User: What surface does this antibody Fv cover on its target, an HxlR-family transcriptional regulator from Pseudomonadota?

Target: MSIEPQQLPADCRRARDILARVGDKWTILLLMVLGDRRMRFTELHRAINGISERMLTVTLRNLEHDGILIRTVYLTIPPRVEYELSDRGRSFKLALAPIGRWVMENQTDIEEARERIRERSPEDSAVVDD

Starting Fv: VH: EVQLVESGGGLVQPGGSLRLSCAASEFTSDDVLMSWVRQAPGKGLEWVSVIFKKSNIYYADSVKGRFTISRDNSKNTLYLQMNSLRAEDTGVYYCARFDLTDKYYWGQGTLVTVSS VL: DIQMTQSPSSLSASVGDRVTITCQASQDISNGVNWYQQKPGKAPKLLIFDTKLLATGVPSRFSASGSGTDFTFTISSLQPEDIATYYCHQYRDGTITFGQGTRLEIK

The predicted pose of the binder on its target:
């Protein structure tokens, strides 16, 4: 009887949770928009086209919890609340930068491919019959 | 989507007391700034009091020592205890909530009339 | 003791006009200025915060700028629904001050 490891170690499960941040489309965009800047929620919401306020709130909370960004609250009226990347966040952005560049370089070609498929009937898809 | 509803206003004689309440439609946390703003008839706006968390509390000089702001997060309610009321305290009292995500909410106001 | 003085105290303008309201602080304010709109019988509405940032849902015809002691609020093309009283507001060192208000009417 052979036994194969079918399960990741516990550390890999924690890494999976962090890697899930990469799979969240808003995380990469947020890191790129922030860069080395300090920005308010309203500024981020306007800079990231298409994100809902709820999704921006969740994304910021998750990244703050992971130590990837820092939230600073200045107690004015209304409060001035600013977000910026931590040192860990800047490192994370650098690790993700090649992926972001690839997306920016390929997004037009990807959209063109999507348009070609939308203009096809379902039966124009590659079908293998006998 | 957050609604604020003020209550507790009314007619009171000088030297009297009132307690204003502001009920929020959604759960209130320590991560919001709450305040009372008042407006005398035909006059401009005046900030009365502000609370952020348990320890950041501010009062206008005109109400310091007479008014006490407090909040009960378990009841989603902001309070203003008003003692030693004066005629110049007459006005509409608005509750305001300022979230840390640049969202702002105001109630409809409750009228306080201080008159003999 | 910071006083906020608005000019003018009232004005009438036609639909489509450019409207400008100024607010002058008695001392330098580093925290910036907020602008509120209040229609009769209604609660105030925050239009602009942190000197120039539009609050959510506020039309782009509203704008503001300024620094130090001098702040300006502008409506680029007045609309009928803009009839209201407008207030500037500041916070510095625990002192919270509204301007006296500017009543805006349509001719």
């Amino acid at each position: 009887m052979s036994i194969e490891p079918q399960q990741l170690p516990a550390d890999c499960r924690r890494a999976r949770d962090i890697l899930a941040r990469v799979g969240d489309k808003w995380t990469i965009l947020l890191l790129m928009v922030l860069g080395d800047r300090r920005m308010r929620f309203t500024e981020l919401h306007r800079a990231i086209n298409g994100i809902s306020e709820r999704m921006l709130t969740v994304t910021l909370r998750n990244l703050e919890h992971d130590g990837i960004l820092i939230r600073t609250v200045y107690l004015t009226i209304p409060p001035r609340v600013e977000y910026e990347l931590s040192d860990r966040g800047r490192s994370f952005k650098l690790a993700l930068a090649p992926i972001g560049r690839w997306v920016m370089e390929n997004q037009t070609d990807i959209e063109e491919a999507r348009e070609r498929i939308r203009e096809r009937s379902p039966e124009d898809s590659a079908v293998v019959d006998d | 989507e957050v609604q604020l509803v003020e209550s507790g206003g009314g007619l009171v004689q000088p030297g009297g007391s009132l307690r204003l309440s502001c009920a929020a439609s959604e759960f209130t946390s320590d991560d919001v700034l709450m305040s009372w703003v008042r407006q005398a008839p035909g006059k401009g706006l005046e900030w009365v009091s502000v609370i952020f968390k348990k320890s950041n509390i501010y009062y206008a000089d005109s109400v310091k020592g007479r008014f006490t702001i407090s909040r009960d997060n378990s009841k989603n309610t902001l309070y203003l205890q008003m003692n030693s009321l004066r005629a110049e305290d007459t006005g509409v009292y608005y509750c305001a909530r300022f979230d840390l995500t640049d969202k702002y909410y105001w109630g409809q106001g409750t009228l306080v009339t201080v008159s003999s | 003791d910071i006083q906020m003085t608005q000019s003018p105290s009232s004005l009438s303008a036609s639909v489509g006009d450019r409207v400008t309201i100024t607010c002058q602080a008695s001392q330098d304010i580093s925290n910036g200025v907020n602008w509120y709109q209040q229609k009769p019988g209604k609660a105030p509405k925050l239009l602009i915060f942190d000197t120039k940032l539009l609050a959510t849902g506020v039309p782009s015809r509203f704008s503001a700028s300024g620094s130090g002691t001098d702040f300006t609020f502008t409506i680029s093309s007045l609309q009928p629904e803009d009839i209201a009283t407008y207030y500037c507001h500041q916070y510095r060192d625990g002192t919270i001050t509204f301007g006296q208000g500017t009543r805006l009417e349509i001719k």

Advisor: It surrounds the largely hydrophobic loop from Leu75 to Pro79 and reaches a polar patch around Arg40 and Thr42, along with Glu53 and Arg71. All structures and outcomes here come from computation, not from affinity measurements. H: and L: mark the binder's heavy and light chains, each numbered sequentially, and unprefixed residues belong to the target. The baseline is the best design so far.

User: Does L:p.Gly94Leu hurt or help binding?

Advisor: It is predicted to hurt. L:Gly94, in CDR-L3, has no lasting target contact, and the mutant cannot be placed reliably. Contacts don't explain this, though the loop may need glycine's flexibility.

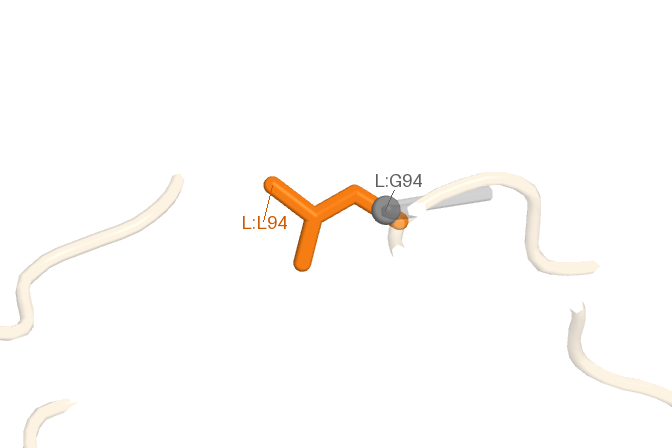
L:p.Gly94Leu on the earlier pose, with old side chains gray, new ones orange and target residues blue, though none is near enough to appear here. Dashes in these pictures mark polar contacts in a single prediction; the text follows the consensus of the predictions, so the two can differ.

User: What is the net effect of L:p.Tyr91Arg?

Advisor: A predicted loss. L:Tyr91, also in CDR-L3, rests against Thr76 and Ile77, whereas the mutant's position is uncertain. A flexible, charged side chain probably covers them less well than a ring.

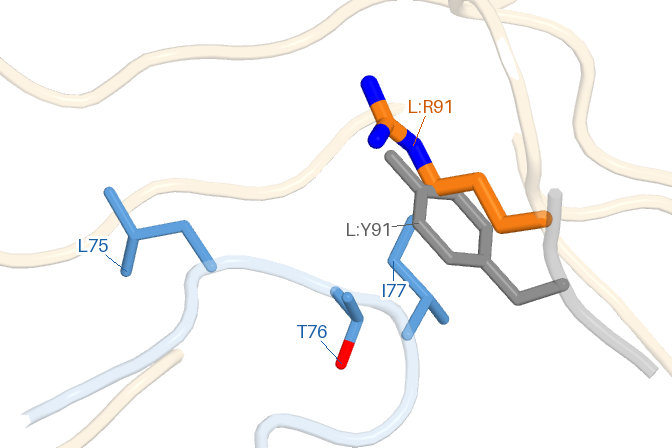
L:p.Tyr91Arg beside Leu75, Thr76 and Ile77.

User: Any binding penalty from H:p.Leu33Met?

Advisor: None; the prediction is a bonus. In CDR-H1, leucine touches only Pro79, while methionine spans Ile77, Pro78 and Pro79, perhaps because its unbranched chain can follow the loop. Elsewhere, L:Leu53 gains Thr42 and Glu43, H:Phe52 gains Val73, and H:Leu100 loses Val73 and Pro79. This becomes the baseline.

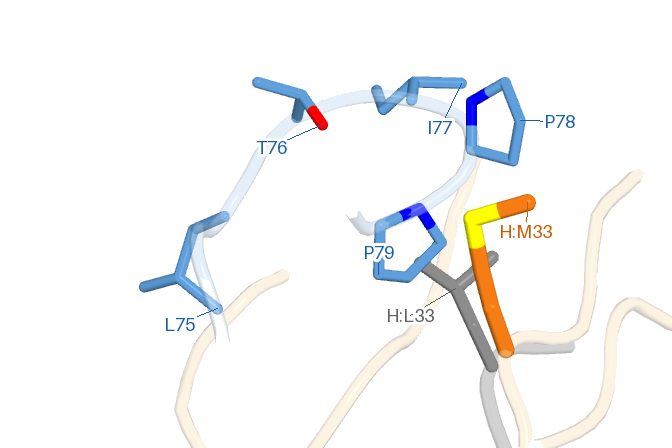
H:p.Leu33Met with the target loop from Leu75 to Pro79.

User: Does L:p.Asp50Ile/L:p.Leu53Ser help or hurt?

Advisor: It is expected to hurt. In CDR-L2, L:Asp50's salt bridge to Arg40 gives way to isoleucine against Arg80. L:Ser53 hydrogen-bonds to Arg40 but gives up leucine's contact with Thr42 and Glu43. That bond may be poor compensation, but neither change is isolated.

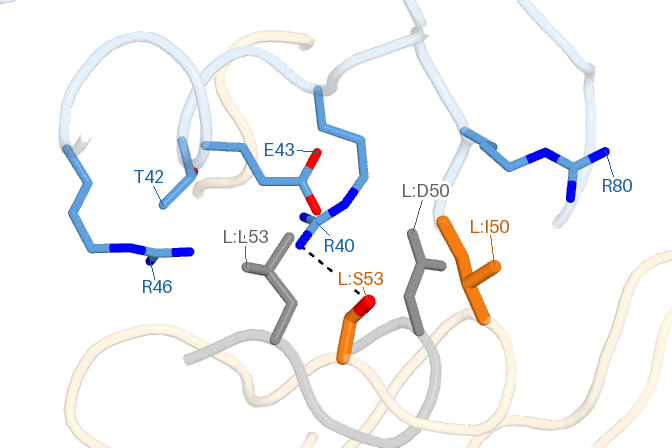
L:p.Asp50Ile/L:p.Leu53Ser near Arg40, Thr42, Glu43 and Arg80.

User: What does H:p.Phe98Trp/H:p.Tyr104Asn do overall?

Advisor: It has no net predicted effect, so the baseline stays. In CDR-H3, tryptophan covers Pro78 and Pro79 as phenylalanine does, while H:Asn104 loses tyrosine's contact with Pro78. New links from L:Asp50 to Arg80 and L:Thr56 to Glu53 may offset the losses, which include L:Leu53's contact with Thr42.

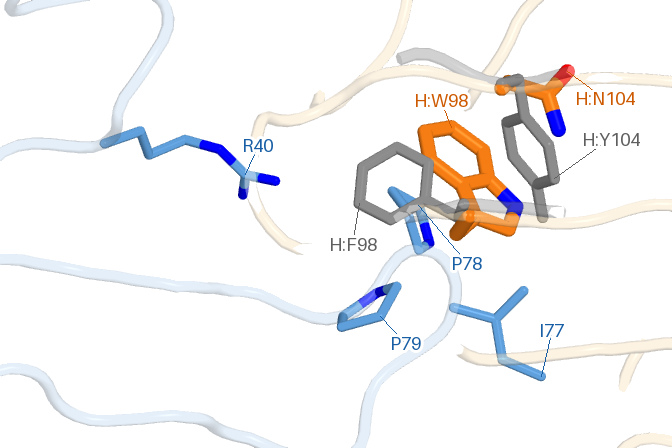
H:p.Phe98Trp/H:p.Tyr104Asn near Ile77, Pro78 and Pro79.

User: Does L:p.Leu53Asn/L:p.Ile96Leu carry a penalty?

Advisor: Yes, a large predicted one. The baseline has L:Leu53 against Thr42 and Glu43, and CDR-L3's L:Ile96 against Ile77; the mutant has no dependable placement. Either the new polarity or the shifted branching could spoil the fit.

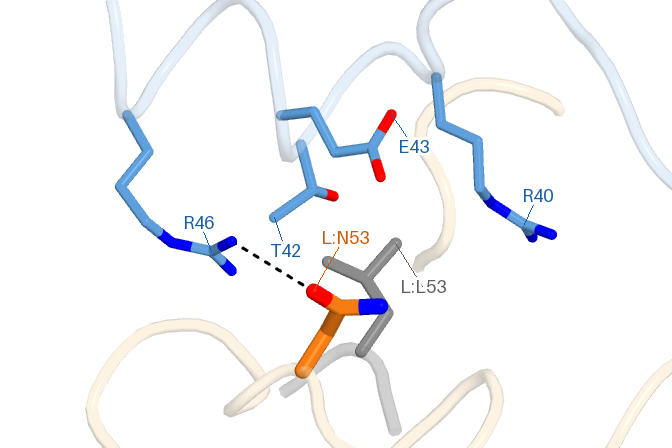
L:p.Leu53Asn near Arg40, Thr42, Glu43 and Arg46.

User: Is H:p.Asp102Phe/L:p.Asp50Tyr a help or a hindrance?

Advisor: A severe hindrance, as modelled. Both aspartates form salt bridges with Arg40, and H:Asp102, in CDR-H3, also hydrogen-bonds to Thr42's side chain and backbone. No reliable arrangement emerges for the mutant, plausibly because bulky, uncharged rings cannot reproduce that network.

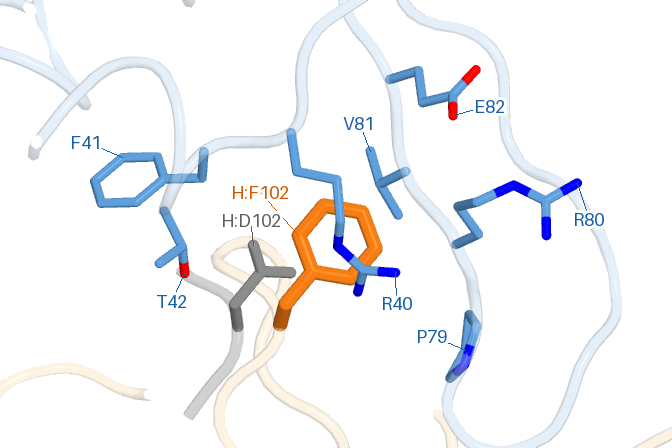
H:p.Asp102Phe on the earlier pose, near Arg40, Phe41 and Thr42.

User: What is the net result of H:p.Asp31Glu?

Advisor: Predicted binding is about the same, and the baseline stays. Either acid at this CDR-H1 position pairs with Arg71, so the extra length seems to matter little.

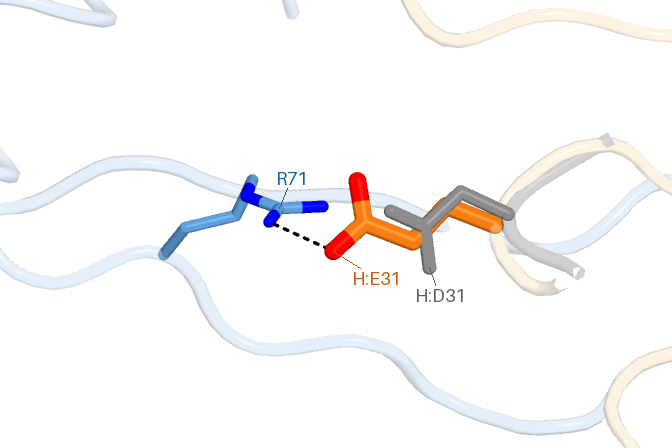
H:p.Asp31Glu beside Arg71.

User: Any cost to H:p.Ser29Glu/H:p.Leu100Glu?

Advisor: None; a gain is predicted. In CDR-H3, H:Leu100 touches Val81, whereas glutamate forms salt bridges with Arg61 and Arg71. Position H:29, in CDR-H1, makes no consistent contact either way. Pairing with the arginines is the likelier explanation, though it is not tested alone. Both changes enter the baseline.

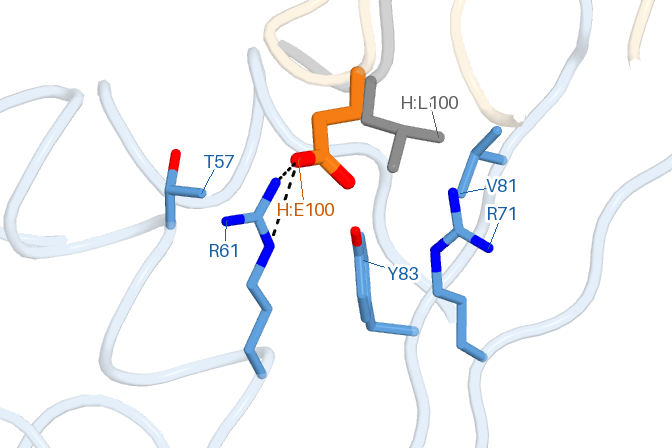
H:p.Leu100Glu near Arg61, Arg71 and Val81.

User: Does H:p.Phe98Met/L:p.Phe49Ile hurt or help?

Advisor: It is predicted to hurt badly. H:Phe98 covers Pro78 and Pro79, and the framework residue L:Phe49 lies against Arg40; the mutant's placement is unresolved. Flat rings suit both proline and arginine, so losing either ring could matter.

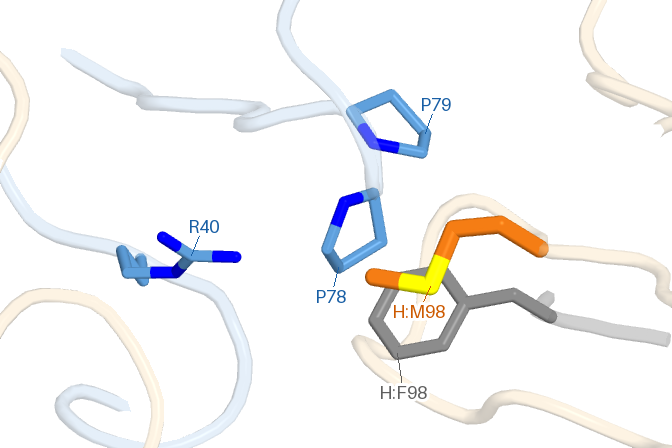
H:p.Phe98Met near Arg40, Pro78 and Pro79.

User: Where does H:p.Met33Trp/H:p.Asp102Tyr leave binding?

Advisor: At a large predicted loss. Methionine's fit along Ile77 to Pro79 and aspartate's bonds to Arg40 and Thr42 give way to an uncertain complex. Tryptophan may crowd the loop, and tyrosine lacks the charge, but their effects cannot be separated.

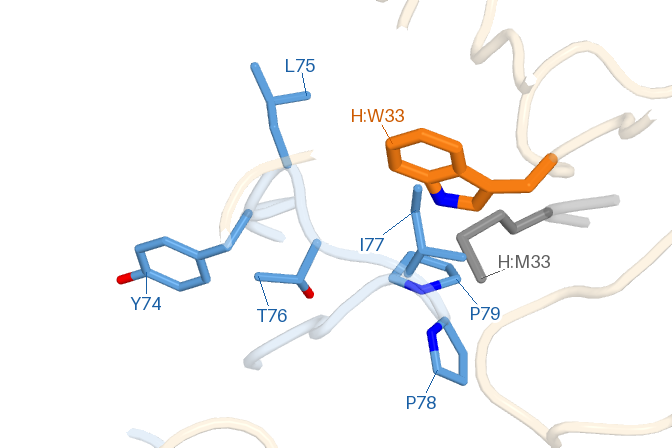
H:p.Met33Trp beside the target stretch from Tyr74 to Pro79.

User: Is there a penalty for H:p.Phe52Trp/H:p.Tyr104Glu?

Advisor: No, a predicted bonus. In CDR-H2, phenylalanine touches Val73, Leu75 and Pro79. Tryptophan instead lies along Leu75, Thr76 and Ile77 and hydrogen-bonds to Thr76's backbone, which phenylalanine's ring cannot do. H:Glu104 only grazes Pro78, tyrosine's former partner.

CDR-H1's contacts also shift: H:Asp30 pairs with Arg61, H:Val32 meets Pro79 and Val81, and H:Asp31 releases Arg71. Tryptophan may drive the gain, but the changes come together, and both join the baseline.

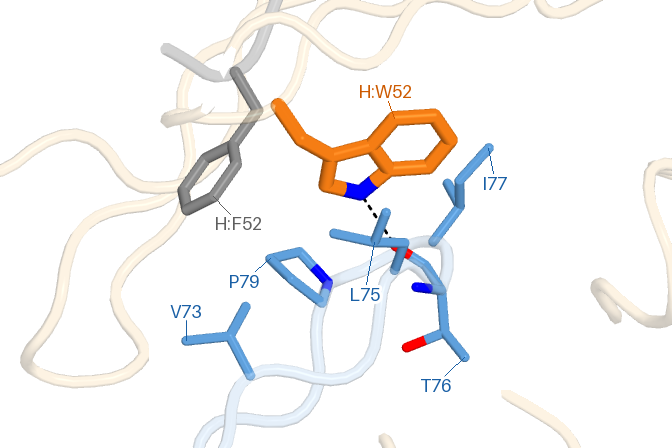
H:p.Phe52Trp near Val73, Leu75, Thr76, Ile77 and Pro79.

User: Does H:p.Phe98Tyr/L:p.Arg92Tyr help or hurt?

Advisor: It hurts predicted binding. H:Tyr98 keeps both prolines and adds Ile77, while L:92, in CDR-L3, has no stable target contact before or after. However, H:Asp30 loses Arg61 and H:Val32 loses Pro79 and Val81, which may outweigh the additions. Which change is responsible is unclear.

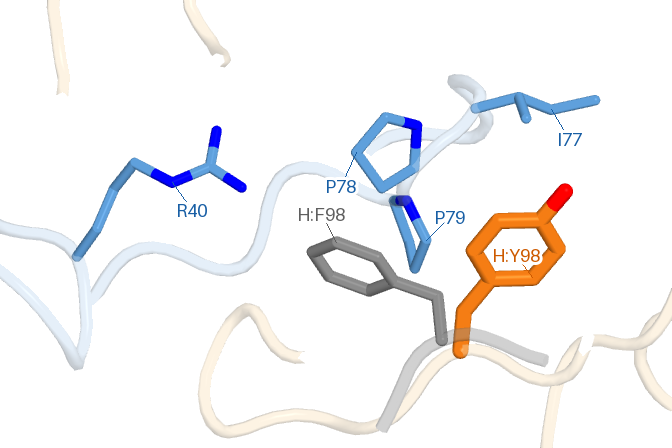
H:p.Phe98Tyr near Ile77, Pro78 and Pro79.

User: What is the net effect of H:p.Asp30His/H:p.Asp102Ser?

Advisor: A large computed loss. H:His30 hydrogen-bonds to Arg61 in place of a salt bridge. H:Ser102 trades the Arg40 and Thr42 network for a hydrogen bond to Pro79's backbone, and H:Glu100 loses Arg71. Small and large replacements of H:Asp102 both accompany steep losses, suggesting its carboxylate matters, although each comes with another change.

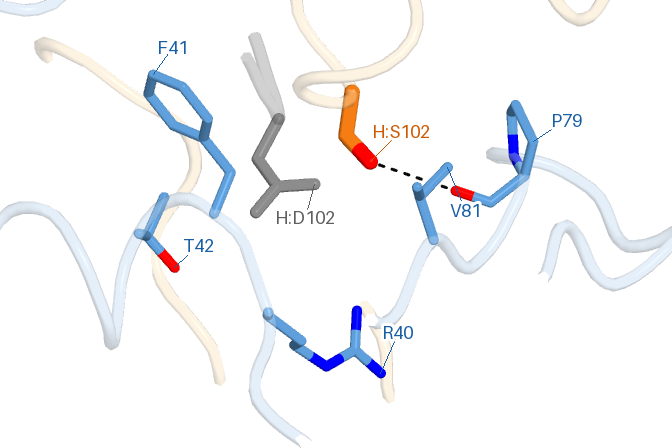
H:p.Asp102Ser near Arg40, Thr42 and Pro79.

User: Any binding penalty from H:p.Trp52Phe/H:p.Glu100Leu?

Advisor: Yes, one is predicted. Phenylalanine keeps only Leu75, losing the Thr76 backbone bond, and leucine trades the Arg61 and Arg71 salt bridges for contact with Val73, Pro79 and Val81. H:Asp31 regains Arg71, but H:Asp30 and H:Val32 lose their partners. Since H:Glu29 and H:Glu104 remain, this supports the value of H:Trp52 and H:Glu100 as a pair.

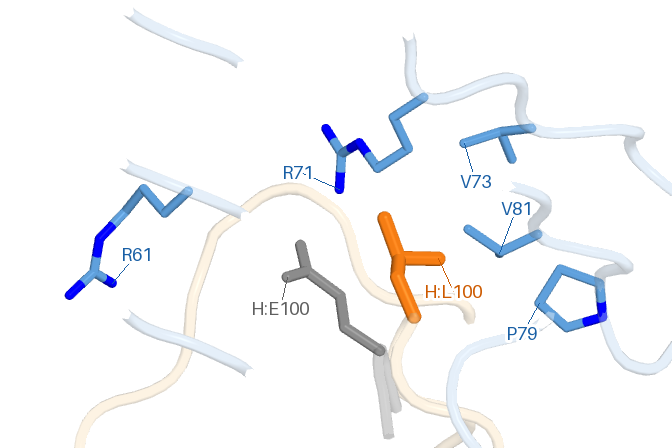
H:p.Glu100Leu near Arg61, Arg71, Val73, Pro79 and Val81.

User: Which design comes out best overall?

Advisor: The one carrying H:p.Ser29Glu/H:p.Leu33Met/H:p.Phe52Trp/H:p.Leu100Glu/H:p.Tyr104Glu, with the light chain unchanged. It is predicted to bind far better than the starting Fv, with a confidently modelled interface.

Its sequence: VH: EVQLVESGGGLVQPGGSLRLSCAASEFTEDDVMMSWVRQAPGKGLEWVSVIWKKSNIYYADSVKGRFTISRDNSKNTLYLQMNSLRAEDTGVYYCARFDETDKEYWGQGTLVTVSS VL: DIQMTQSPSSLSASVGDRVTITCQASQDISNGVNWYQQKPGKAPKLLIFDTKLLATGVPSRFSASGSGTDFTFTISSLQPEDIATYYCHQYRDGTITFGQGTRLEIK

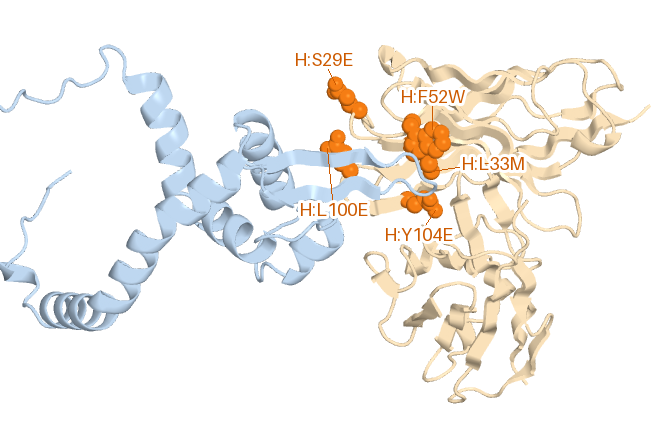
The final complex, with the target pale blue, the binder pale orange and side chains that differ from the start as orange spheres.

User: What does this target want from a binder?

Advisor: The predictions favor a close hydrophobic fit around the Leu75 to Pro79 loop. That means flexible methionine at H:33, tryptophan at H:52 to reach Thr76's backbone, and phenylalanine at H:98 over the prolines, where tryptophan also seems tolerated. H:Trp47, H:Val50, L:His89, L:Tyr91 and L:Ile96 surround Ile77.

Around that core, they favor acids facing arginines: H:Asp102 and L:Asp50 at Arg40, H:Glu100 between Arg61 and Arg71, and H:Asp30 at Arg61. L:Phe49 and L:Leu53 supply nonpolar cover beside Arg40 and Thr42.

They argue against arginine at L:91 and leucine at L:94. Less certainly, because the evidence comes from paired changes, they also disfavor removing those acids, adding bulk at H:33, making L:53 polar, or giving up the rings at H:98 and L:49.